Scientist: The target is a PknH-like extracellular domain-containing protein from Streptomyces, possibly just one domain of it, and the binder is a nanobody.

Target: MSGCPALEELSKHSDEVQFATKTSAGFTFGADSELGEELHSDTPSKLSAGLRRLMHAQTSCPTYTMTSGSTPLTVTVHKDSAPRPGPDAYAYTTTLNGPGGTSVLKTAAVRRGNVLVMLVGAPALVDGHIKAAVAKLPAS

Starting nanobody: QVQLVESGGGLVQPGGRLRLSCAASGFIILIKPMQWYRQSPGTERELVAAIIQFSGLKDYGDSVKGRFTISRDNAKTTVYLEMNSLKPEDTATYYCSALSVIGQYWGRGTQVTVSS

Here is the predicted structure of the unmutated complex.
């Protein structure tokens, strides 16, 4: 990471944002649309603290650069309204510029009890699926 | 954590083709580029190709442009490298890599040998 101190600091303490269990899945919609889903489980306090650290770092810098070999990717981040009221719910939109062109990805994350759901994909897909994904989590 | 498993390496004649696979597990949200690197003995690792998950943006090293194609399985976190028109200079250990906001992760590598 270049140009984002918060992400650089997070990378030095990556073990502090790792959770006890995880499951991931990818979904295809139409010809080219993808939605990624991750489910994580841990104590509520560890999920809440880790989620807050990840999301704070991810939204602290409106623009930064990731370098893949010698080729820079310019990343622009916009913080979005949370997908639900209350704590431990976050959303942000990332615009990625690189040699292949420009892509827009939305990320939404919600904790309920000892489970955290994260969605990533095209904004319309994330917006259309986040409520259902949260509804499937066990109540706290 | 993030775990990467490569497959598909082997021995092939010049002009041949191979397809490498890299299966990734872990935080999808934390992995933005997935990459192929290669290394010959006595050299530094060099970038071969990169793809941004869930976006389709791609990049290639100059020596492989037009011959190699990176792609991914739309339904899974698997990344592929299609290698065409292979040359003896492509002989190397090929490593899958995932770059995330919290670190860079590496597979153990798969050997590709291009020899007559």
């Amino acid at each position: 990471m270049s140009g984002c101190p918060a992400l650089e600091e997070l990378s030095k303490h990556s073990d502090e944002v790792q959770f006890a269990t995880k499951t991931s899945a990818g979904f295809t919609f139409g010809a080219d649309s993808e939605l990624g889903e991750e489910l994580h489980s841990d104590t509520p306090s560890k999920l809440s603290a880790g989620l807050r650290r990840l999301m704070h770092a991810q939204t602290s810098c409106p623009t930064y650069t990731m370098t893949s070999g010698s080729t820079p990717l310019t990343v622009t981040v916009h913080k979005d309204s949370a997908p639900r009221p209350g704590p431990d719910a976050y959303a942000y939109t990332t615009t990625l510029n690189g040699p292949g062109g420009t892509s827009v990805l939305k990320t939404a994350a919600v904790r309920r009890g000892n489970v955290l759901v994260m969605l990533v994909g095209a904004p319309a897909l994330v917006d259309g699926h986040i409520k259902a994904a949260v509804a499937k989590l066990p109540a706290s | 954590q993030v775990q990467l498993v490569e497959s598909g390496g082997g021995l092939v004649q010049p002009g041949g083709r191979l397809r490498l696979s890299c299966a990734a597990s872990g935080f999808i949200i934390l992995i933005k580029p997935m990459q192929w690197y290669r290394q010959s003995p006595g050299t530094e690792r060099e970038l071969v190709a990169a793809i941004i998950q869930f976006s389709g943006l791609k990049d290639y090293g100059d020596s492989v442009k037009g011959r190699f194609t990176i792609s991914r399985d739309n339904a899974k976190t698997t990344v592929y490298l299609e290698m065409n028109s292979l040359k003896p200079e492509d002989t190397a250990t090929y490593y899958c890599s995932a770059l995330s906001v919290i670190g860079q992760y590496w597979g153990r590598g798969t050997q590709v040998t291009v020899s007559s």

What is the site like?

Colleague: It spans target helices around L10 and V17, strands carrying E38, M66 and M118, and a loop around P99. Numbering is sequential along each chain, with no antibody scheme. All structures and binding changes here are computed, not measured.

Scientist: What does I28T do in the binder's CDR1?

Colleague: Predicted binding is about the same. I28 hydrogen-bonds to target E38 through its backbone, while threonine bonds to both E38 and K22. Binder L47 gains target T71, and binder Q1 loses target Q18. The working design remains the starting sequence.

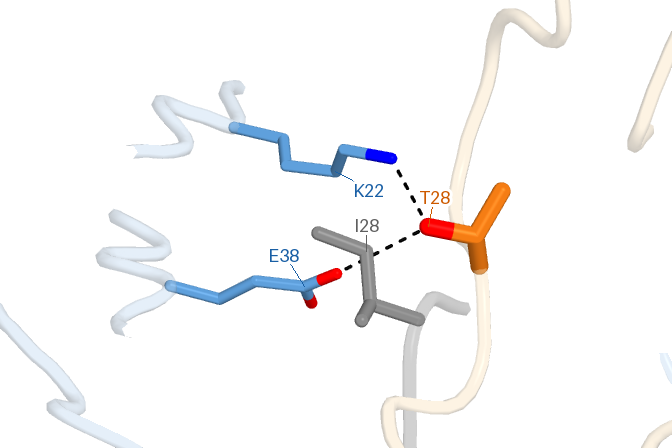
I28T beside target K22 and E38, with the old side chain gray, the new one orange and target residues blue. Dashes in these pictures mark polar contacts in a single prediction; the text goes by what most predictions agree on, which may be fewer bonds.

Scientist: And S55R+L99Y?

Colleague: This mutant is predicted to bind worse and is dropped. Binder S55 grazes target S103 and L105, and binder L99 rests against target M66. Both replacements are bulkier and may crowd the interface, but the mutant has no reliable pose to show which matters.

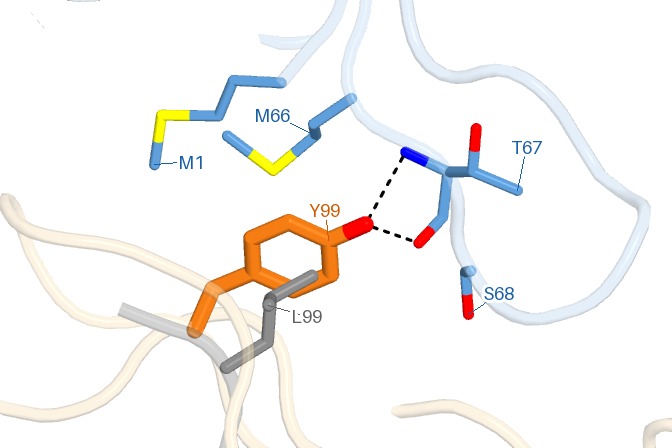
L99Y with target M1, M66, T67 and S68.

Scientist: How about F27L?

Colleague: It is predicted to bind about as well, so F27 stays. Leucine keeps target H40 and trades F19 for V17, suggesting that a smaller hydrophobic side chain can stand in for the ring.

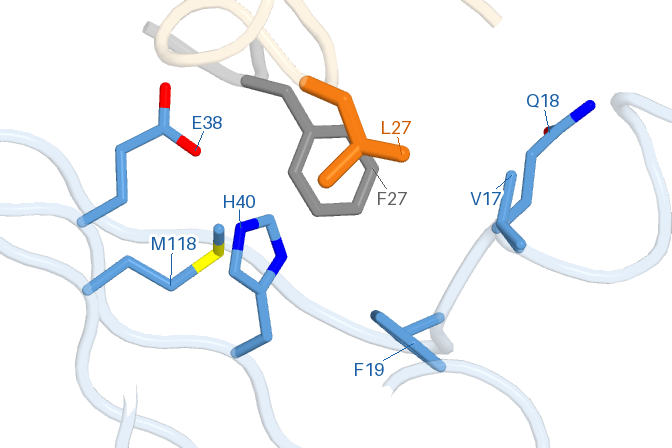
F27L with target V17, F19 and H40.

Scientist: What happens with I28T+Q53M?

Colleague: Predicted binding is weaker, and the pair is discarded. Binder Q53 originally just brushes target L105, and the mutant cannot be placed with confidence. Since I28T alone changes little, methionine is the likelier cause, by itself or in combination.

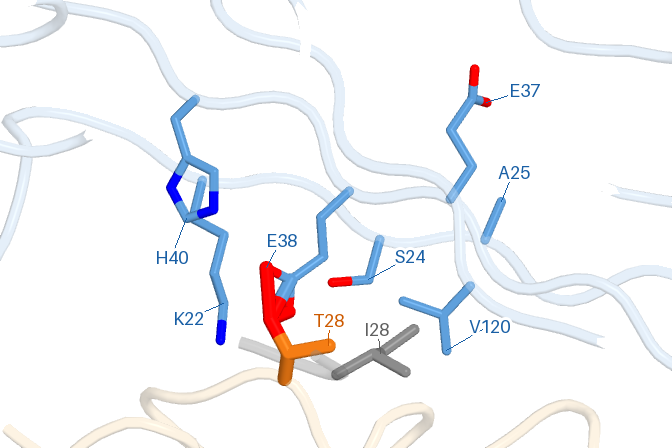
I28T with target K22, S24, E38 and H40.

Scientist: In CDR3, what about I102V?

Colleague: Predicted binding hardly changes. Isoleucine lies against the target's helical L10, S14 and V17. Valine, one carbon smaller, loses V17 at no evident cost, but is not adopted.

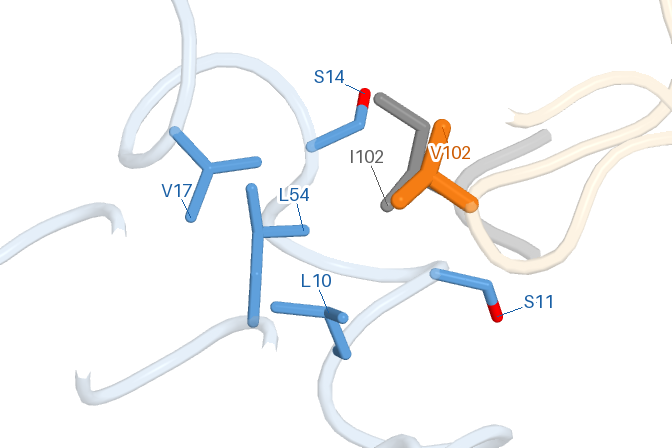
I102V with target L10, S14 and V17.

Scientist: And D59Y in CDR2?

Colleague: It is a comparable predicted binder, so aspartate stays. Tyrosine still touches target P99 but gives up the hydrogen bond to T71. Elsewhere, binder N74 gains a bond to target E34 and binder K32 loses target M66, so the changes may offset one another.

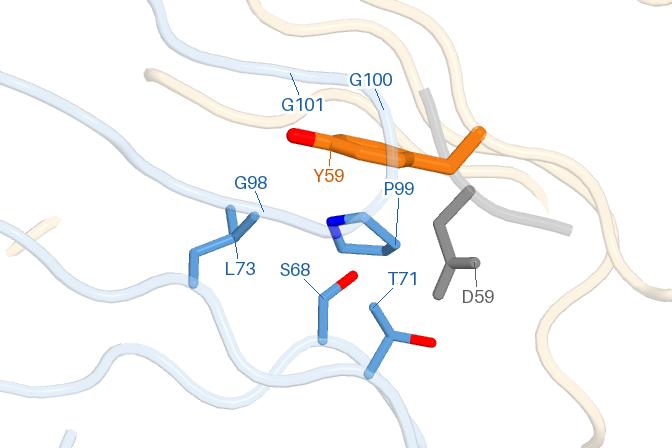
D59Y with target T71 and P99.

Scientist: What does I102L do?

Colleague: It is predicted to bind far more tightly and becomes the working design. Leucine touches the same target residues, L10, S14 and V17, so the contacts alone don't explain the gain. Isoleucine and valine both branch next to the backbone, whereas leucine branches one carbon farther out, which may fit this helical surface better.

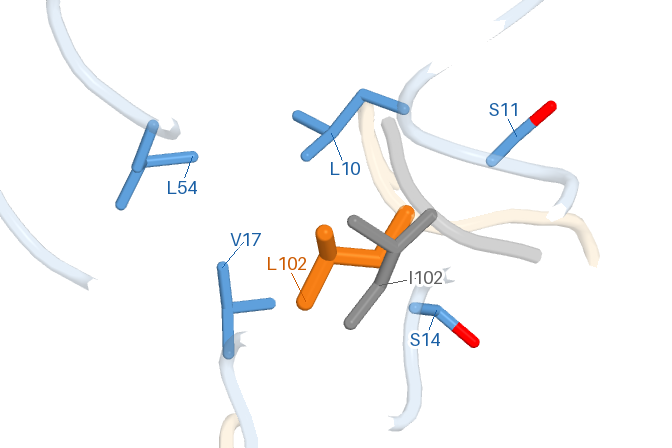
I102L with target L10, S14 and V17.

Scientist: On that background, K32L+L57I?

Colleague: The pair is predicted to bind more weakly and is set aside. Leucine at 32 keeps lysine's contacts with target M66 and L96 but removes its charge. Isoleucine at 57 stays against target G101 through S103 and adds G100, while binder I52 loses target L73. Neither substitution can be singled out.

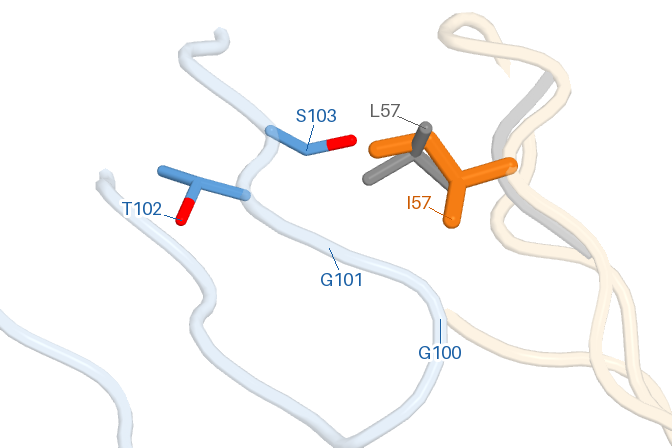
L57I with target G100, G101, T102 and S103.

Scientist: What about I29A+P33L in CDR1?

Colleague: Predicted binding is stronger, and both join I102L in the working design. Alanine keeps the backbone hydrogen bond to target E38 and the packing against E38 and M118, while shedding E37, L119 and V120. Binder position 33 switches from target L73 to P99, which binder A50 now touches too. Trimming one side chain and replacing a rigid proline may let CDR1 settle differently, but the credit belongs to the pair.

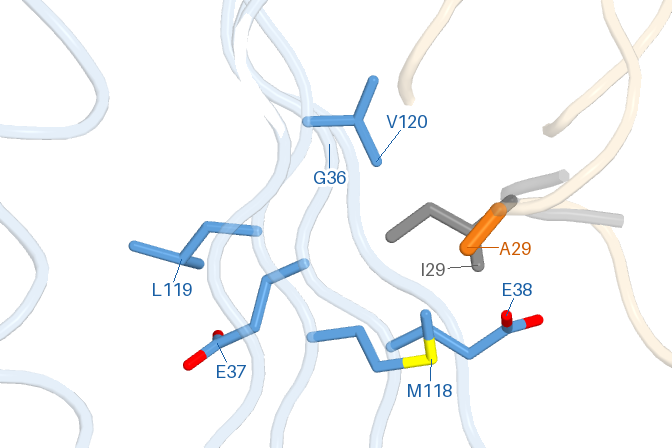
I29A with target E37, E38, M118, L119 and V120.

Scientist: And V101P?

Colleague: That mutant is a far poorer predicted binder, so valine stays. Proline keeps target Q58 and adds L7 and M66, but the neighboring binder L102 loses target V17. Proline restricts the backbone and lacks an amide hydrogen, so it may distort CDR3 despite touching more of the target.

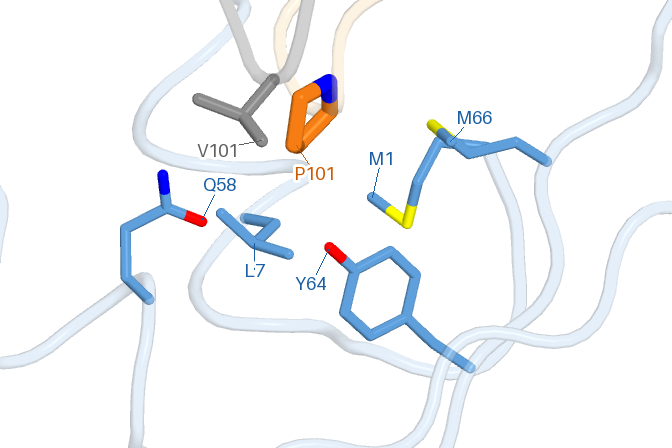
V101P with target L7, Q58 and M66.

Scientist: How does L57V fare?

Colleague: Predicted binding is essentially unchanged, and leucine is retained. Valine holds target G100 and G101 but loses T102, while binder I52 picks up target S103. This loop contact seems to tolerate a shorter side chain.

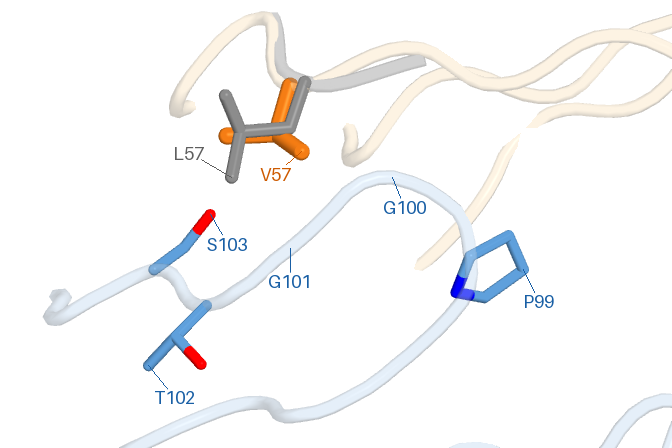
L57V with target G100, G101, T102 and S103.

Scientist: What about G56K+G103R?

Colleague: It is predicted to bind worse, so both glycines stay. Binder G56 has no lasting contact, whereas lysine reaches target D32. Binder G103 skims target S11, whereas arginine finds no stable partner. Binder L33 also loses target P99. Added bulk, positive charge or lost glycine flexibility could be responsible.

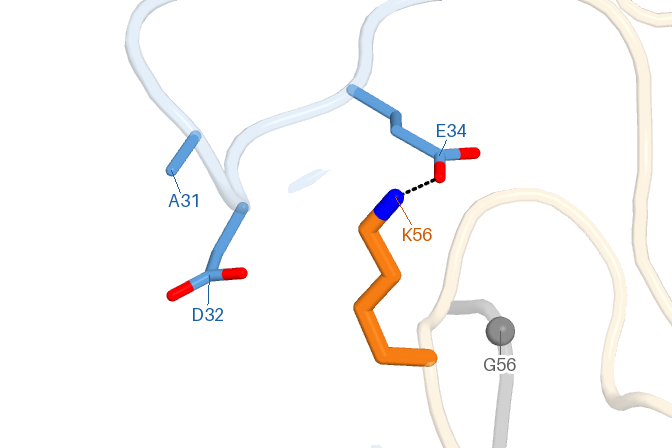
G56K with target A31, D32 and E34.

Scientist: And L57I+V101P?

Colleague: Predicted binding is weaker, and neither is kept. Isoleucine loses target T102, proline exchanges target Q58 for L7 and Y64, and binder L33, A50 and D59 all leave target P99. Proline is the likelier cause, given its effect alone.

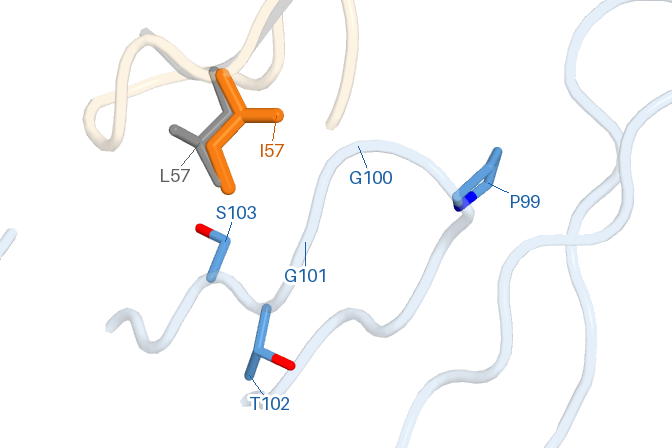
L57I with target P99, G100, G101 and T102.

Scientist: What does L57I+G103R do?

Colleague: It is predicted to bind more weakly, leaving the working design unchanged. Isoleucine preserves leucine's contacts with target G100 through T102. Arginine now hydrogen-bonds to target S14, but binder L102 loses target V17. The new bond may come at the expense of nearby packing, though neither substitution is tested alone.

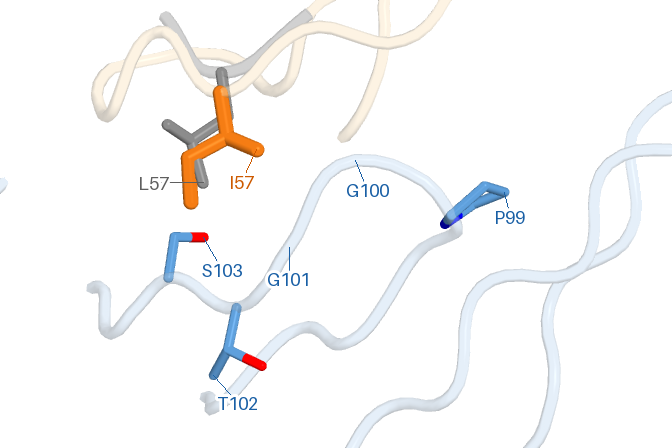
L57I with target residues P99 through S103.

Scientist: How about A29H+Q104N?

Colleague: This is a poorer predicted binder and is not carried forward. Histidine still bonds to target E38 and touches M118, and adds V120. Asparagine, shorter than glutamine, touches target S68 but loses the hydrogen bond to it. Binder F27, V101 and L102 lose target M118, Q58 and V17, respectively. Either bulk at 29 or reduced reach at 104 could contribute.

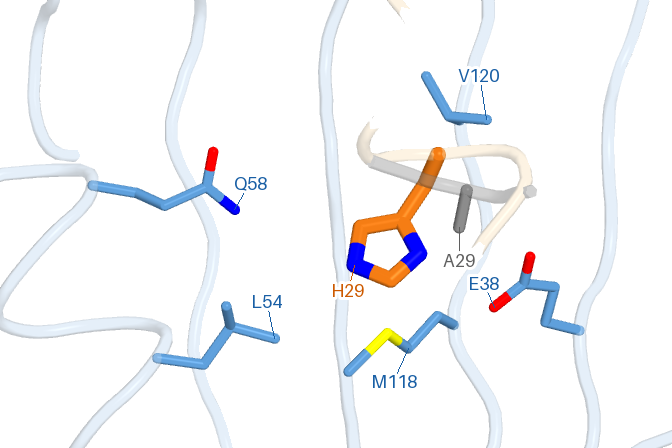
A29H with target E38, M118 and V120.

Scientist: Which design is best overall?

Colleague: The one carrying I29A+P33L+I102L. It is predicted to bind far better than the start, with a confidently modelled interface.

Final nanobody: QVQLVESGGGLVQPGGRLRLSCAASGFIALIKLMQWYRQSPGTERELVAAIIQFSGLKDYGDSVKGRFTISRDNAKTTVYLEMNSLKPEDTATYYCSALSVLGQYWGRGTQVTVSS

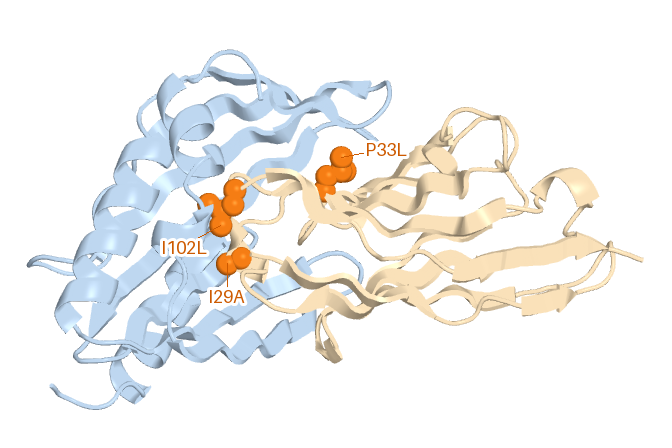
The final complex, with the target pale blue, the binder pale orange and the I29A, P33L and I102L side chains as orange spheres.

Scientist: So what does this target want from a binder?

Colleague: The predictions most clearly favor leucine at binder position 102, against target L10, S14 and V17. They also favor alanine at 29 together with leucine at 33, keeping the backbone bond to target E38 while reaching P99. Hydrophobic residues at binder 27 and 57 allow some latitude in size.

The modelled interface also rests on binder F54 against target L105 and V120, binder L99 against target M66, a salt bridge from binder R72 to target E34, and hydrogen bonds from binder Q35, Y37 and Q104 to target S68, though none of these is probed alone.

The predictions disfavor proline at binder 101 and, less certainly because they come in pairs, isoleucine at 57 and large basic residues at 55, 56 or 103. Extra contacts alone are a poor guide, and every mutant that pulls binder L102 off target V17 is predicted to bind worse.